# Nanobody substitutions against a Paenibacillus immunity protein

Target, a self-protective colicin-like immunity protein from Paenibacillus, or possibly one domain of it: MDWNFDTPENIQEFIVHLVNELEGIGETDLLRELKDWRDTFFTTSTEYFGELLVITKQLLNNKPKLSRTDIKNLKRLMLTLEDVLRG

Starting nanobody (VHH): QVQLQESGGGLVQAGGSLRLSCAASGSISNILAMGWYRQAPGKQRELLASILADGSTKYADSVKDRFTISRDNAKNTVYLQINSLKPEDTAVYYCNSLNFNLRSPGYDYWGQGTQVTVSS

In silico complex, binder last:
């Protein structure tokens, strides 16, 4: 599925998708970090997206057994988050 | 840009309830989360509750038994129901939105605040 990151809802839906995929492949450490990010009570948008960018880079660096489509969408998410955070 | 307008504050007796409203207008499709804060005189602003774009909610431990955040998407309005009010809940209550915009930096927006005063 090609994901569109033009809205906060689409980002949040993609993260739900990633949680399900990581559970399915047995990834535990990055899954826990992503779930903790979802449960965190962020007070600024910069912190929300900054923490998500860190996790996105970790997923891309550790290369769990995610599909080619999920890796492609993770790269697109990383670029979107970098653009938002640069200002 | 996003504009936020709070309403629903006022004077209430201890044990009473109020429903605060926060109407959002402008570029509301970019809202990541809306939240309620309060600030009592001489105190720091504290985060009470938030509702995310996907509808999930979060609460500060100090209020989670008494406060409920909700949203009416048709009216682009977020509510804070505040029950079992105590004099220590007296404060200005602020609505905010966490936002991002792919064409400019993400901004957090604030309303002007609405006063809640709880008499003993």
């Amino acid at each position: 599925m090609d994901w569109n990151f033009d809205t906060p809802e689409n980002i949040q839906e993609f993260i739900v998708h990633l949680v399900n995929e990581l559970e399915g492949i047995g990834e535990t450490d990055l899954l826990r970090e992503l779930k903790d990010w979802r449960d965190t009570f962020f007070t600024t948008s910069t912190e929300y997206f900054g923490e998500l960018l860190v996790i996105t880079k970790q997923l891309l660096n550790n290369k769990p057994k995610l599909s080619r489509t999920d890796i492609k969408n993770l790269k697109r998410l990383m670029l979107t988050l970098e653009d938002v955070l640069r200002g | 840009q996003v504009q936020l307008q709070e309403s629903g504050g006022g004077l209430v007796q201890a044990g009473g309830s109020l429903r605060l409203s926060c109407a959002a207008s402008g570029s509301i499709s970019n809202i990541l989360a809306m939240g309620w804060y309060r600030q009592a005189p001489g105190k720091q602003r504290e985060l009470l509750a938030s509702i995310l774009a996907d509808g999930s909610t979060k609460y500060a431990d100090s209020v989670k038994d008494r406060f409920t955040i909700s949203r009416d998407n048709a009216k682009n309005t977020v509510y804070l129901q505040i029950n079992s009010l105590k004099p220590e809940d007296t404060a200005v209550y602020y609505c905010n939105s966490l936002n991002f915009n792919l064409r400019s930096p993400g901004y957090d927006y604030w309303g002007q605040g609405t006063q809640v005063t709880v008499s003993s």

The starting nanobody lay across helical target residues, including P8, Y48, F49 and V84, and the loops around D6 and F41 to T44. All structures and outcomes here were predicted, not measured, and real binding may differ. Numbering is sequential along each chain, with no antibody scheme. Every substitution was in the nanobody and was made on the parent, the best design up to that point.

Step 1. L32F/L102R changed a CDR1 leucine that lay against target P8, Y48 and F49, and a CDR3 leucine that touched target D6. Predicted affinity rose, and the pair became part of the parent. F32 kept the old contacts and added target S45, while R102 formed a salt bridge with target D6 and reached T80. An aromatic ring plausibly suited the proline and aromatic patch, and a positive charge the aspartate, but their contributions were not separated.

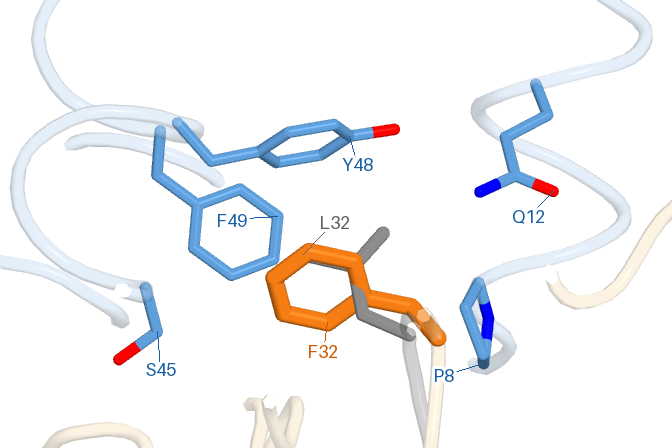
L32F beside target P8, Q12, S45, Y48 and F49, with the old side chain gray, the new one orange and target residues blue. Throughout, dashed lines are the polar contacts of just the one model drawn; the text counts only contacts that most of the models share.

Step 2. N99I/F100D altered CDR3, where N99 grazed target S45 and F49, and F100 nestled among target D6, T7, P8, I11, F49, T80 and V84. The pair was computed to be strongly unfavorable and was dropped. No reliable binding pose emerged. A carboxylate in that largely nonpolar pocket, close to an aspartate, was a likely liability, though N99I may also have hurt.

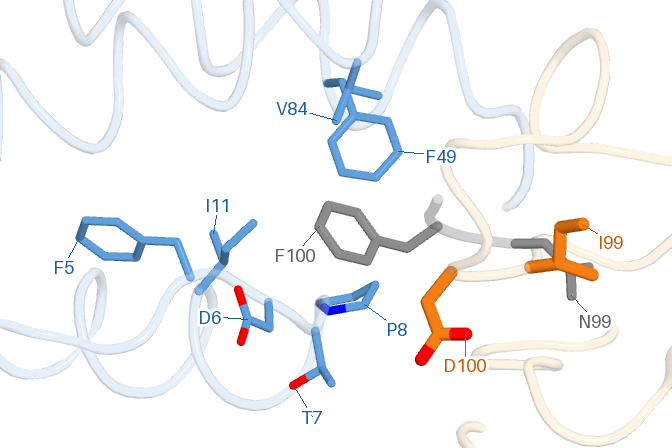
F100D and N99I with target F5, D6, T7, P8, I11, F49 and V84.

Step 3. S56R replaced a CDR2 serine that had no consistent contact with the target. The design was more likely to bind, by the model, and became the parent. R56 made a salt bridge with target D39 and a hydrogen bond to the R38 backbone, a bond that binder K58 gave up. Binder L52 also replaced L47 against target F41. The long side chain's reach to D39 apparently outweighed its closeness to the positive charge of R38.

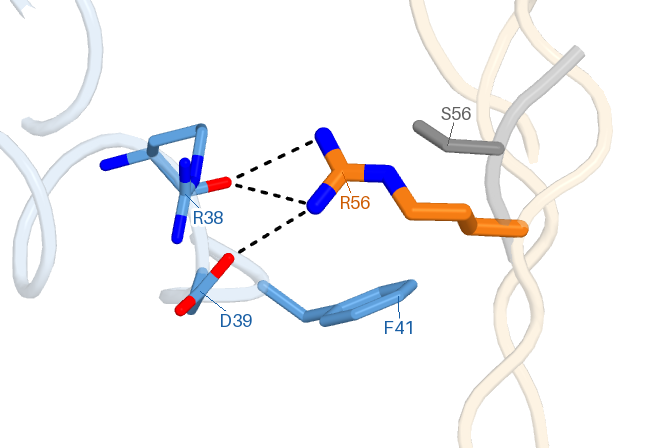
S56R with target R38, D39 and F41.

Step 4. K58R/D108G changed a CDR2 lysine resting on target F41 and a CDR3 aspartate that touched target T44 and hydrogen-bonded to both the side chain and backbone of S45. Predicted affinity fell sharply, so the parent stood. The nanobody could not be placed with confidence. Since glycine cannot replace the carboxylate's hydrogen bonds, D108G was the likelier cause, but neither substitution was tried alone.

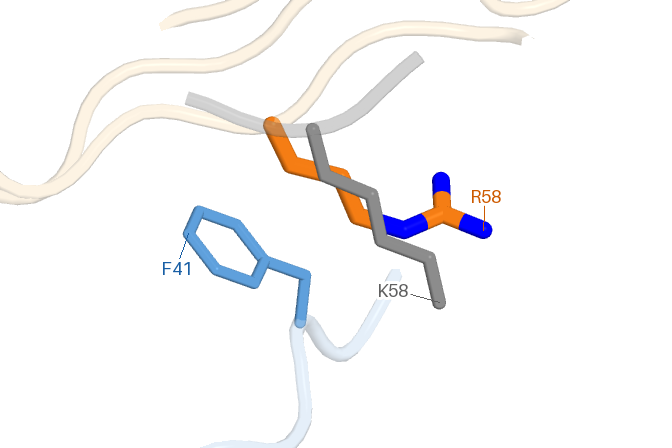
K58R next to target F41.

Step 5. L52D/R56Q acted on CDR2, where L52 lay on target F41 and R56 engaged target D39 and the R38 backbone. This was predicted to diminish binding greatly and was not kept. The model found no dependable pose. Aspartate is a poor partner for a phenyl ring, and neutral glutamine cannot form a salt bridge, so either change could have been responsible.

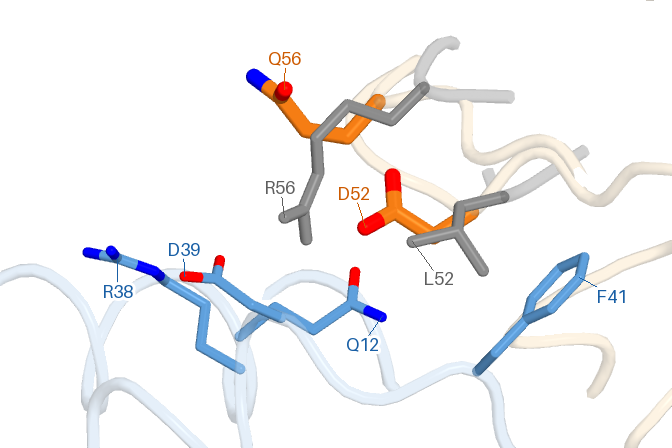
R56Q and L52D with target Q12, R38, D39 and F41.

Step 6. N99K/F100M returned to N99, at the edge of target S45 and F49, and F100, in the pocket lined by target P8, I11, F49 and V84. The design was much less likely to bind, by the model, and was set aside. Its pose was too uncertain to interpret. Lysine might have brought an unpaired charge into tight quarters, or methionine might have fitted the pocket poorly.

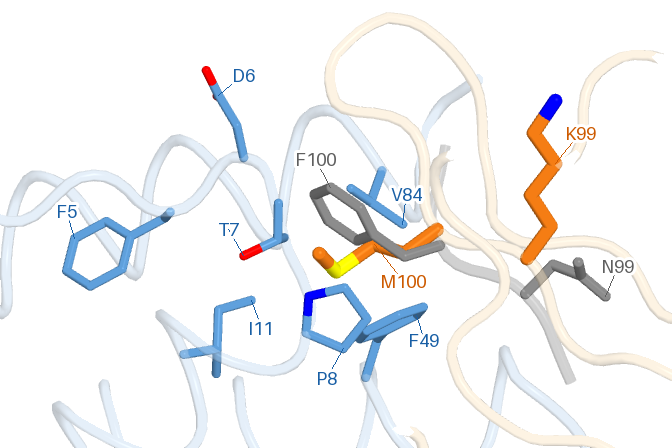
F100M and N99K with target F5, D6, T7, P8, I11, F49 and V84.

Step 7. F100M alone exchanged the ring in that pocket for a flexible, nonpolar chain. Predicted affinity was higher, and M100 was carried forward. It kept the phenylalanine's contacts except target T80, and the backbone of binder N99 gained a hydrogen bond to target S45. Methionine may have let the loop settle more comfortably. The result also pointed to N99K as the problem in step 6.

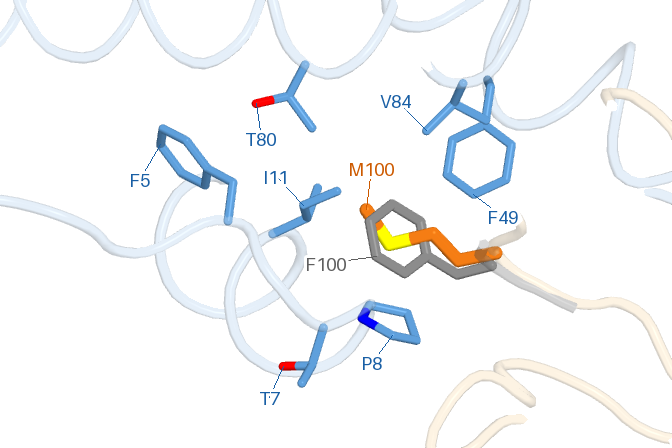
F100M among target F5, T7, P8, I11, F49, T80 and V84.

Step 8. N101V/P105G changed two CDR3 residues: N101 brushed target V84, and P105 rested on target G87. The combination was computed to be favorable and joined the parent. V101 still only brushed V84, but the G105 backbone hydrogen-bonded to target T46 and V84. Nearby, binder R103 gained a salt bridge with target D83, and the backbones of S104 and Y107 bonded to target V84 and S45, respectively. Replacing proline frees a backbone NH and allows new conformations, which may explain this network, although valine could have helped shape the loop.

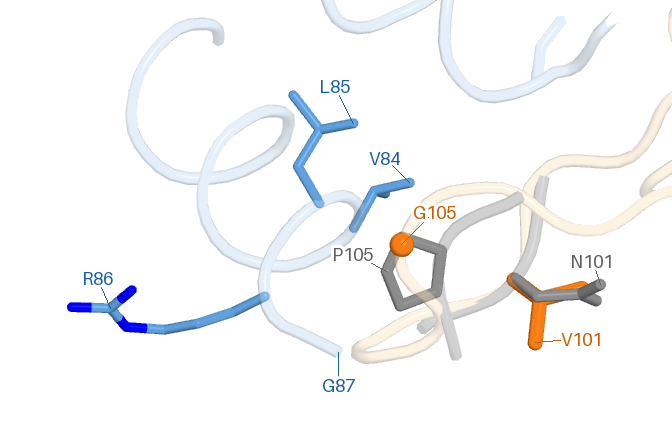
P105G and N101V with target V84, L85, R86 and G87.

Step 9. N30R/S104G replaced a CDR1 asparagine that skimmed target P8 and a CDR3 serine whose backbone bonded to that of target V84. Predicted affinity was far lower, and the parent was retained. R30 gained a hydrogen bond to the target D6 backbone, but G104 lost the V84 bond. The R103 salt bridge to target D83 and the G105 bond to target T46 also disappeared. Adjacent glycines may have made the loop too flexible, though an effect of R30 could not be excluded.

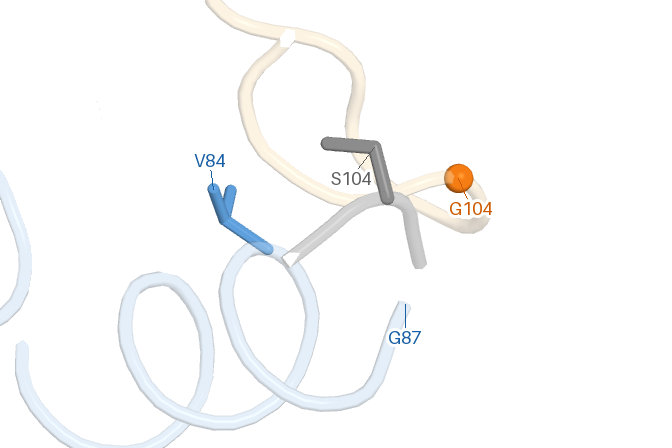
S104G near target V84 and G87.

Step 10. S104Q put a longer neutral side chain on the serine that bonded through its backbone to target V84. Predicted affinity was essentially unchanged, and the parent kept S104. Q104 preserved the bond, and binder R103 and G105 added backbone pairings with target V84 and T46 to no evident benefit. The serine hydroxyl itself therefore seemed dispensable.

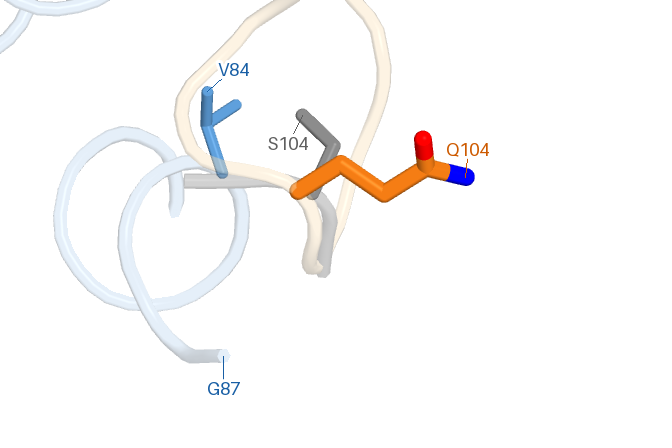
S104Q near target V84 and G87.

Step 11. T57S/R102N altered a CDR2 threonine in glancing contact with target F41 and the arginine that by then formed salt bridges with target D6 and D83. The pair was predicted to diminish binding and was discarded. S57 remained marginal, while N102 lost those bridges and only grazed target V84. Binder R103 let go of target D83, and N99 lost its bond to target S45. Removing a positive charge between two aspartates was the more plausible cause.

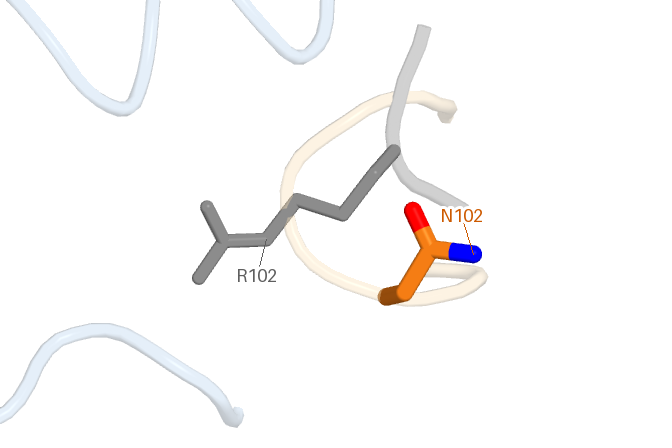
R102N, with the old binder laid onto the new pose and no target residue near enough to draw.

Step 12. S50R/L98V changed a CDR2 serine against target F41 and a CDR3 leucine against target T43 and T44. Predicted affinity fell steeply, leaving the parent in place. No trustworthy pose was obtained. Arginine might have crowded F41, and the shorter valine might have fallen short of the threonines, but this step could not distinguish the two.

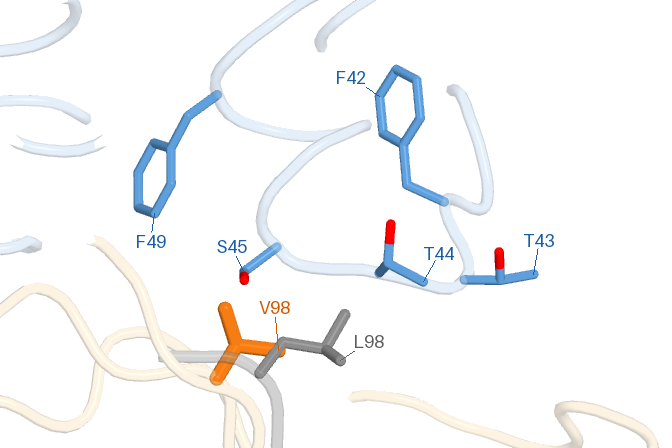
L98V with target F42, T43, T44, S45 and F49.

Step 13. L98P/Y107L substituted the leucine on target T43 and T44, along with a CDR3 tyrosine whose backbone bonded to target S45. By the model, the design was far less likely to bind, and it went no further. It had no well-defined placement. Proline could have distorted the base of CDR3 as well as removing the leucine's contacts, while the cost of losing the tyrosine ring remained unknown.

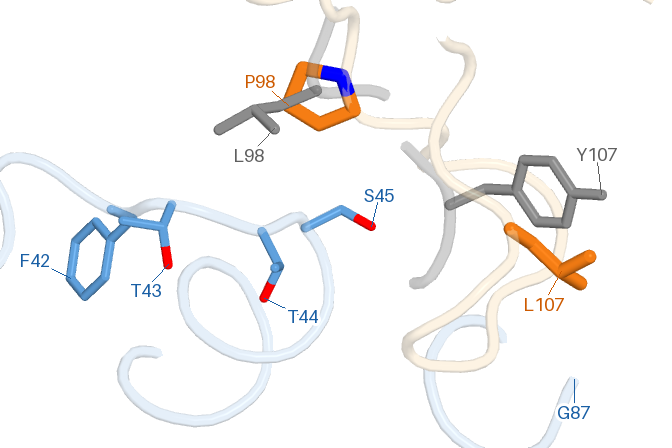
L98P and Y107L with target F42, T43, T44, S45 and G87.

Step 14. T57V/S104D revisited the threonine at the margin of target F41 and the serine paired with the target V84 backbone. The result was computed to be unfavorable and was not adopted. V57 stayed peripheral, but D104 lost the backbone bond, and binder R102 no longer lay against target D83. A negative charge near D83 and the end of the target chain may have displaced the loop, although T57V was not tested separately.

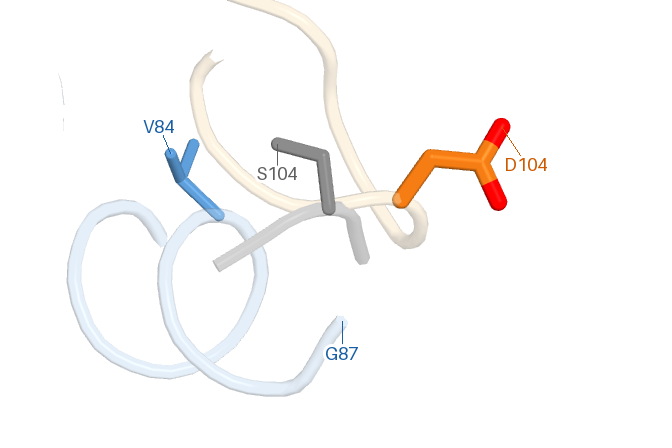
S104D near target V84 and G87.

Step 15. L98V, this time alone, shortened the side chain lying on target T43 and T44. Predicted affinity was much lower, so L98 stayed. Again the pose was unreliable. This substitution was thus enough to account for step 12, leaving S50R unresolved. Valine is nonpolar too, so leucine's reach or shape appeared to matter.

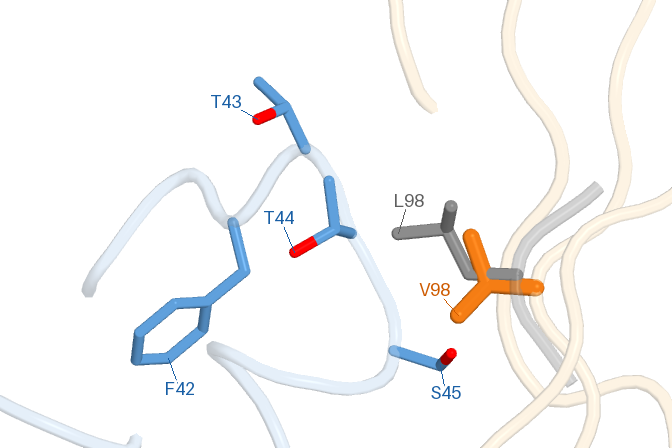
L98V with target F42, T43, T44 and S45.

Step 16. L98I/R103N exchanged the same leucine for its isomer and replaced the arginine that held target D83 by a salt bridge and a backbone bond. The pair was predicted to diminish binding severely and was rejected. I98 left target T43 and touched T44, S45 and Y48. N103 kept the backbone bond and reached target R86, but lost the salt bridge. In CDR2, L52 parted from target F41 and R56 lost its bridge to D39. Isoleucine, which like valine branches near the backbone, may have shifted the whole nanobody, though the lost charge could share the blame.

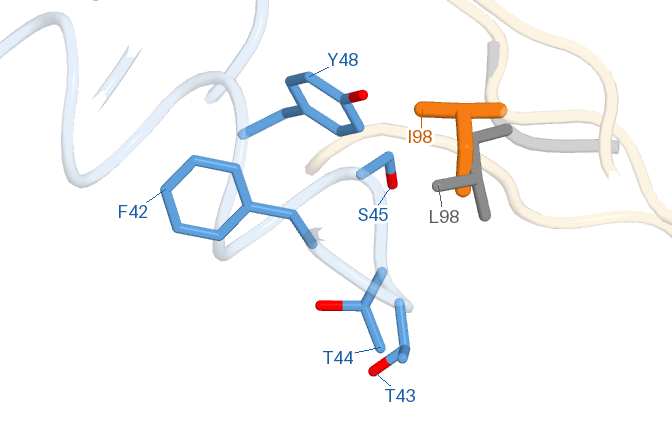
L98I with target F42, T43, T44, S45 and Y48.

Step 17. V101W placed a large ring system where valine had only lightly touched target V84. Predicted affinity fell a long way, and V101 was retained. W101 made no lasting target contact, and binder S104 lost its backbone bond to V84. The bulk may have disturbed the loop's shape, but the contacts explained little of so large a drop.

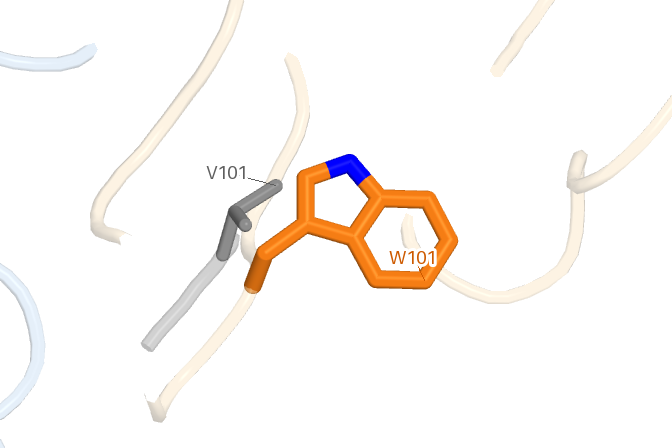
V101W, with no target residue near enough to draw.

Step 18. L98K/R102P replaced the leucine on target T43 and T44 and the arginine bridging target D6 and D83. The model rated the pair as highly unfavorable, and the parent was unchanged. No credible pose remained. Lysine brought a charge to a closely fitted position, while proline removed a paired charge and constrained the backbone. Either might have sufficed.

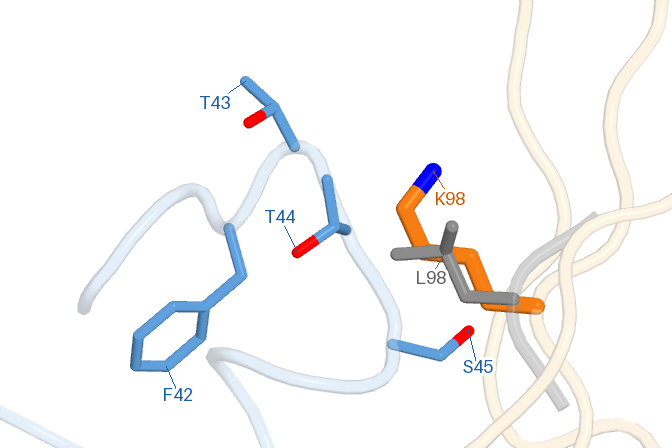
L98K with target F42, T43, T44 and S45.

Step 19. S29T added a methyl group to a CDR1 serine on the fringe of target T7 and P8. Predicted affinity stayed about level, and the substitution was not taken up. T29 made the same faint contacts, consistent with a conservative change at the rim of the site.

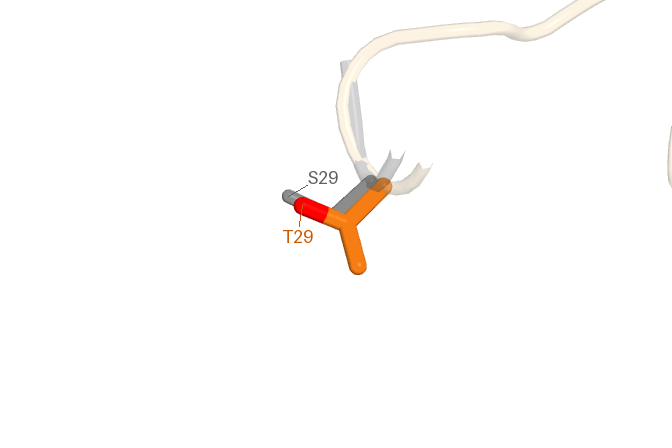
S29T, with no target residue near enough to draw.

The best design was the one from step 8, carrying L32F/S56R/F100M/N101V/L102R/P105G. Its interface was confidently modelled, and its predicted affinity was far higher than that of the starting nanobody.

Final nanobody: QVQLQESGGGLVQAGGSLRLSCAASGSISNIFAMGWYRQAPGKQRELLASILADGRTKYADSVKDRFTISRDNAKNTVYLQINSLKPEDTAVYYCNSLNMVRRSGGYDYWGQGTQVTVSS

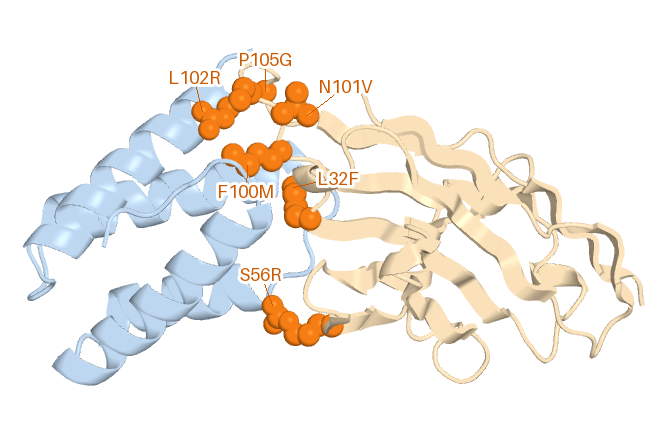
The whole final complex, with the target pale blue, the binder pale orange and side chains that differ from the start as orange spheres.

The predictions favored a nonpolar center: methionine over phenylalanine at binder position 100, among target P8, I11, F49 and V84, and leucine at 98, against T43 and T44. The best design also had F32 on target P8, Y48 and F49, and S50, L52 and K58 around target F41. At the edges, the model favored arginines facing aspartates, with R56 on target D39, R102 on D6 and D83, and R103 on D83. Only R56 was introduced in isolation.

The favored CDR3 also bonded through its backbone to target S45, T46, D83 and V84, with D108 adding hydrogen bonds to S45. That arrangement went with valine at binder position 101, serine or glutamine at 104 and glycine at 105. The clearest substitutions to avoid were L98V and V101W, and probably N99K. On evidence from paired substitutions, the predictions also disfavored other replacements of L98, aspartate at 52, 100 or 104, glycine at 104 or 108, and removal of the arginines at 56, 102 or 103.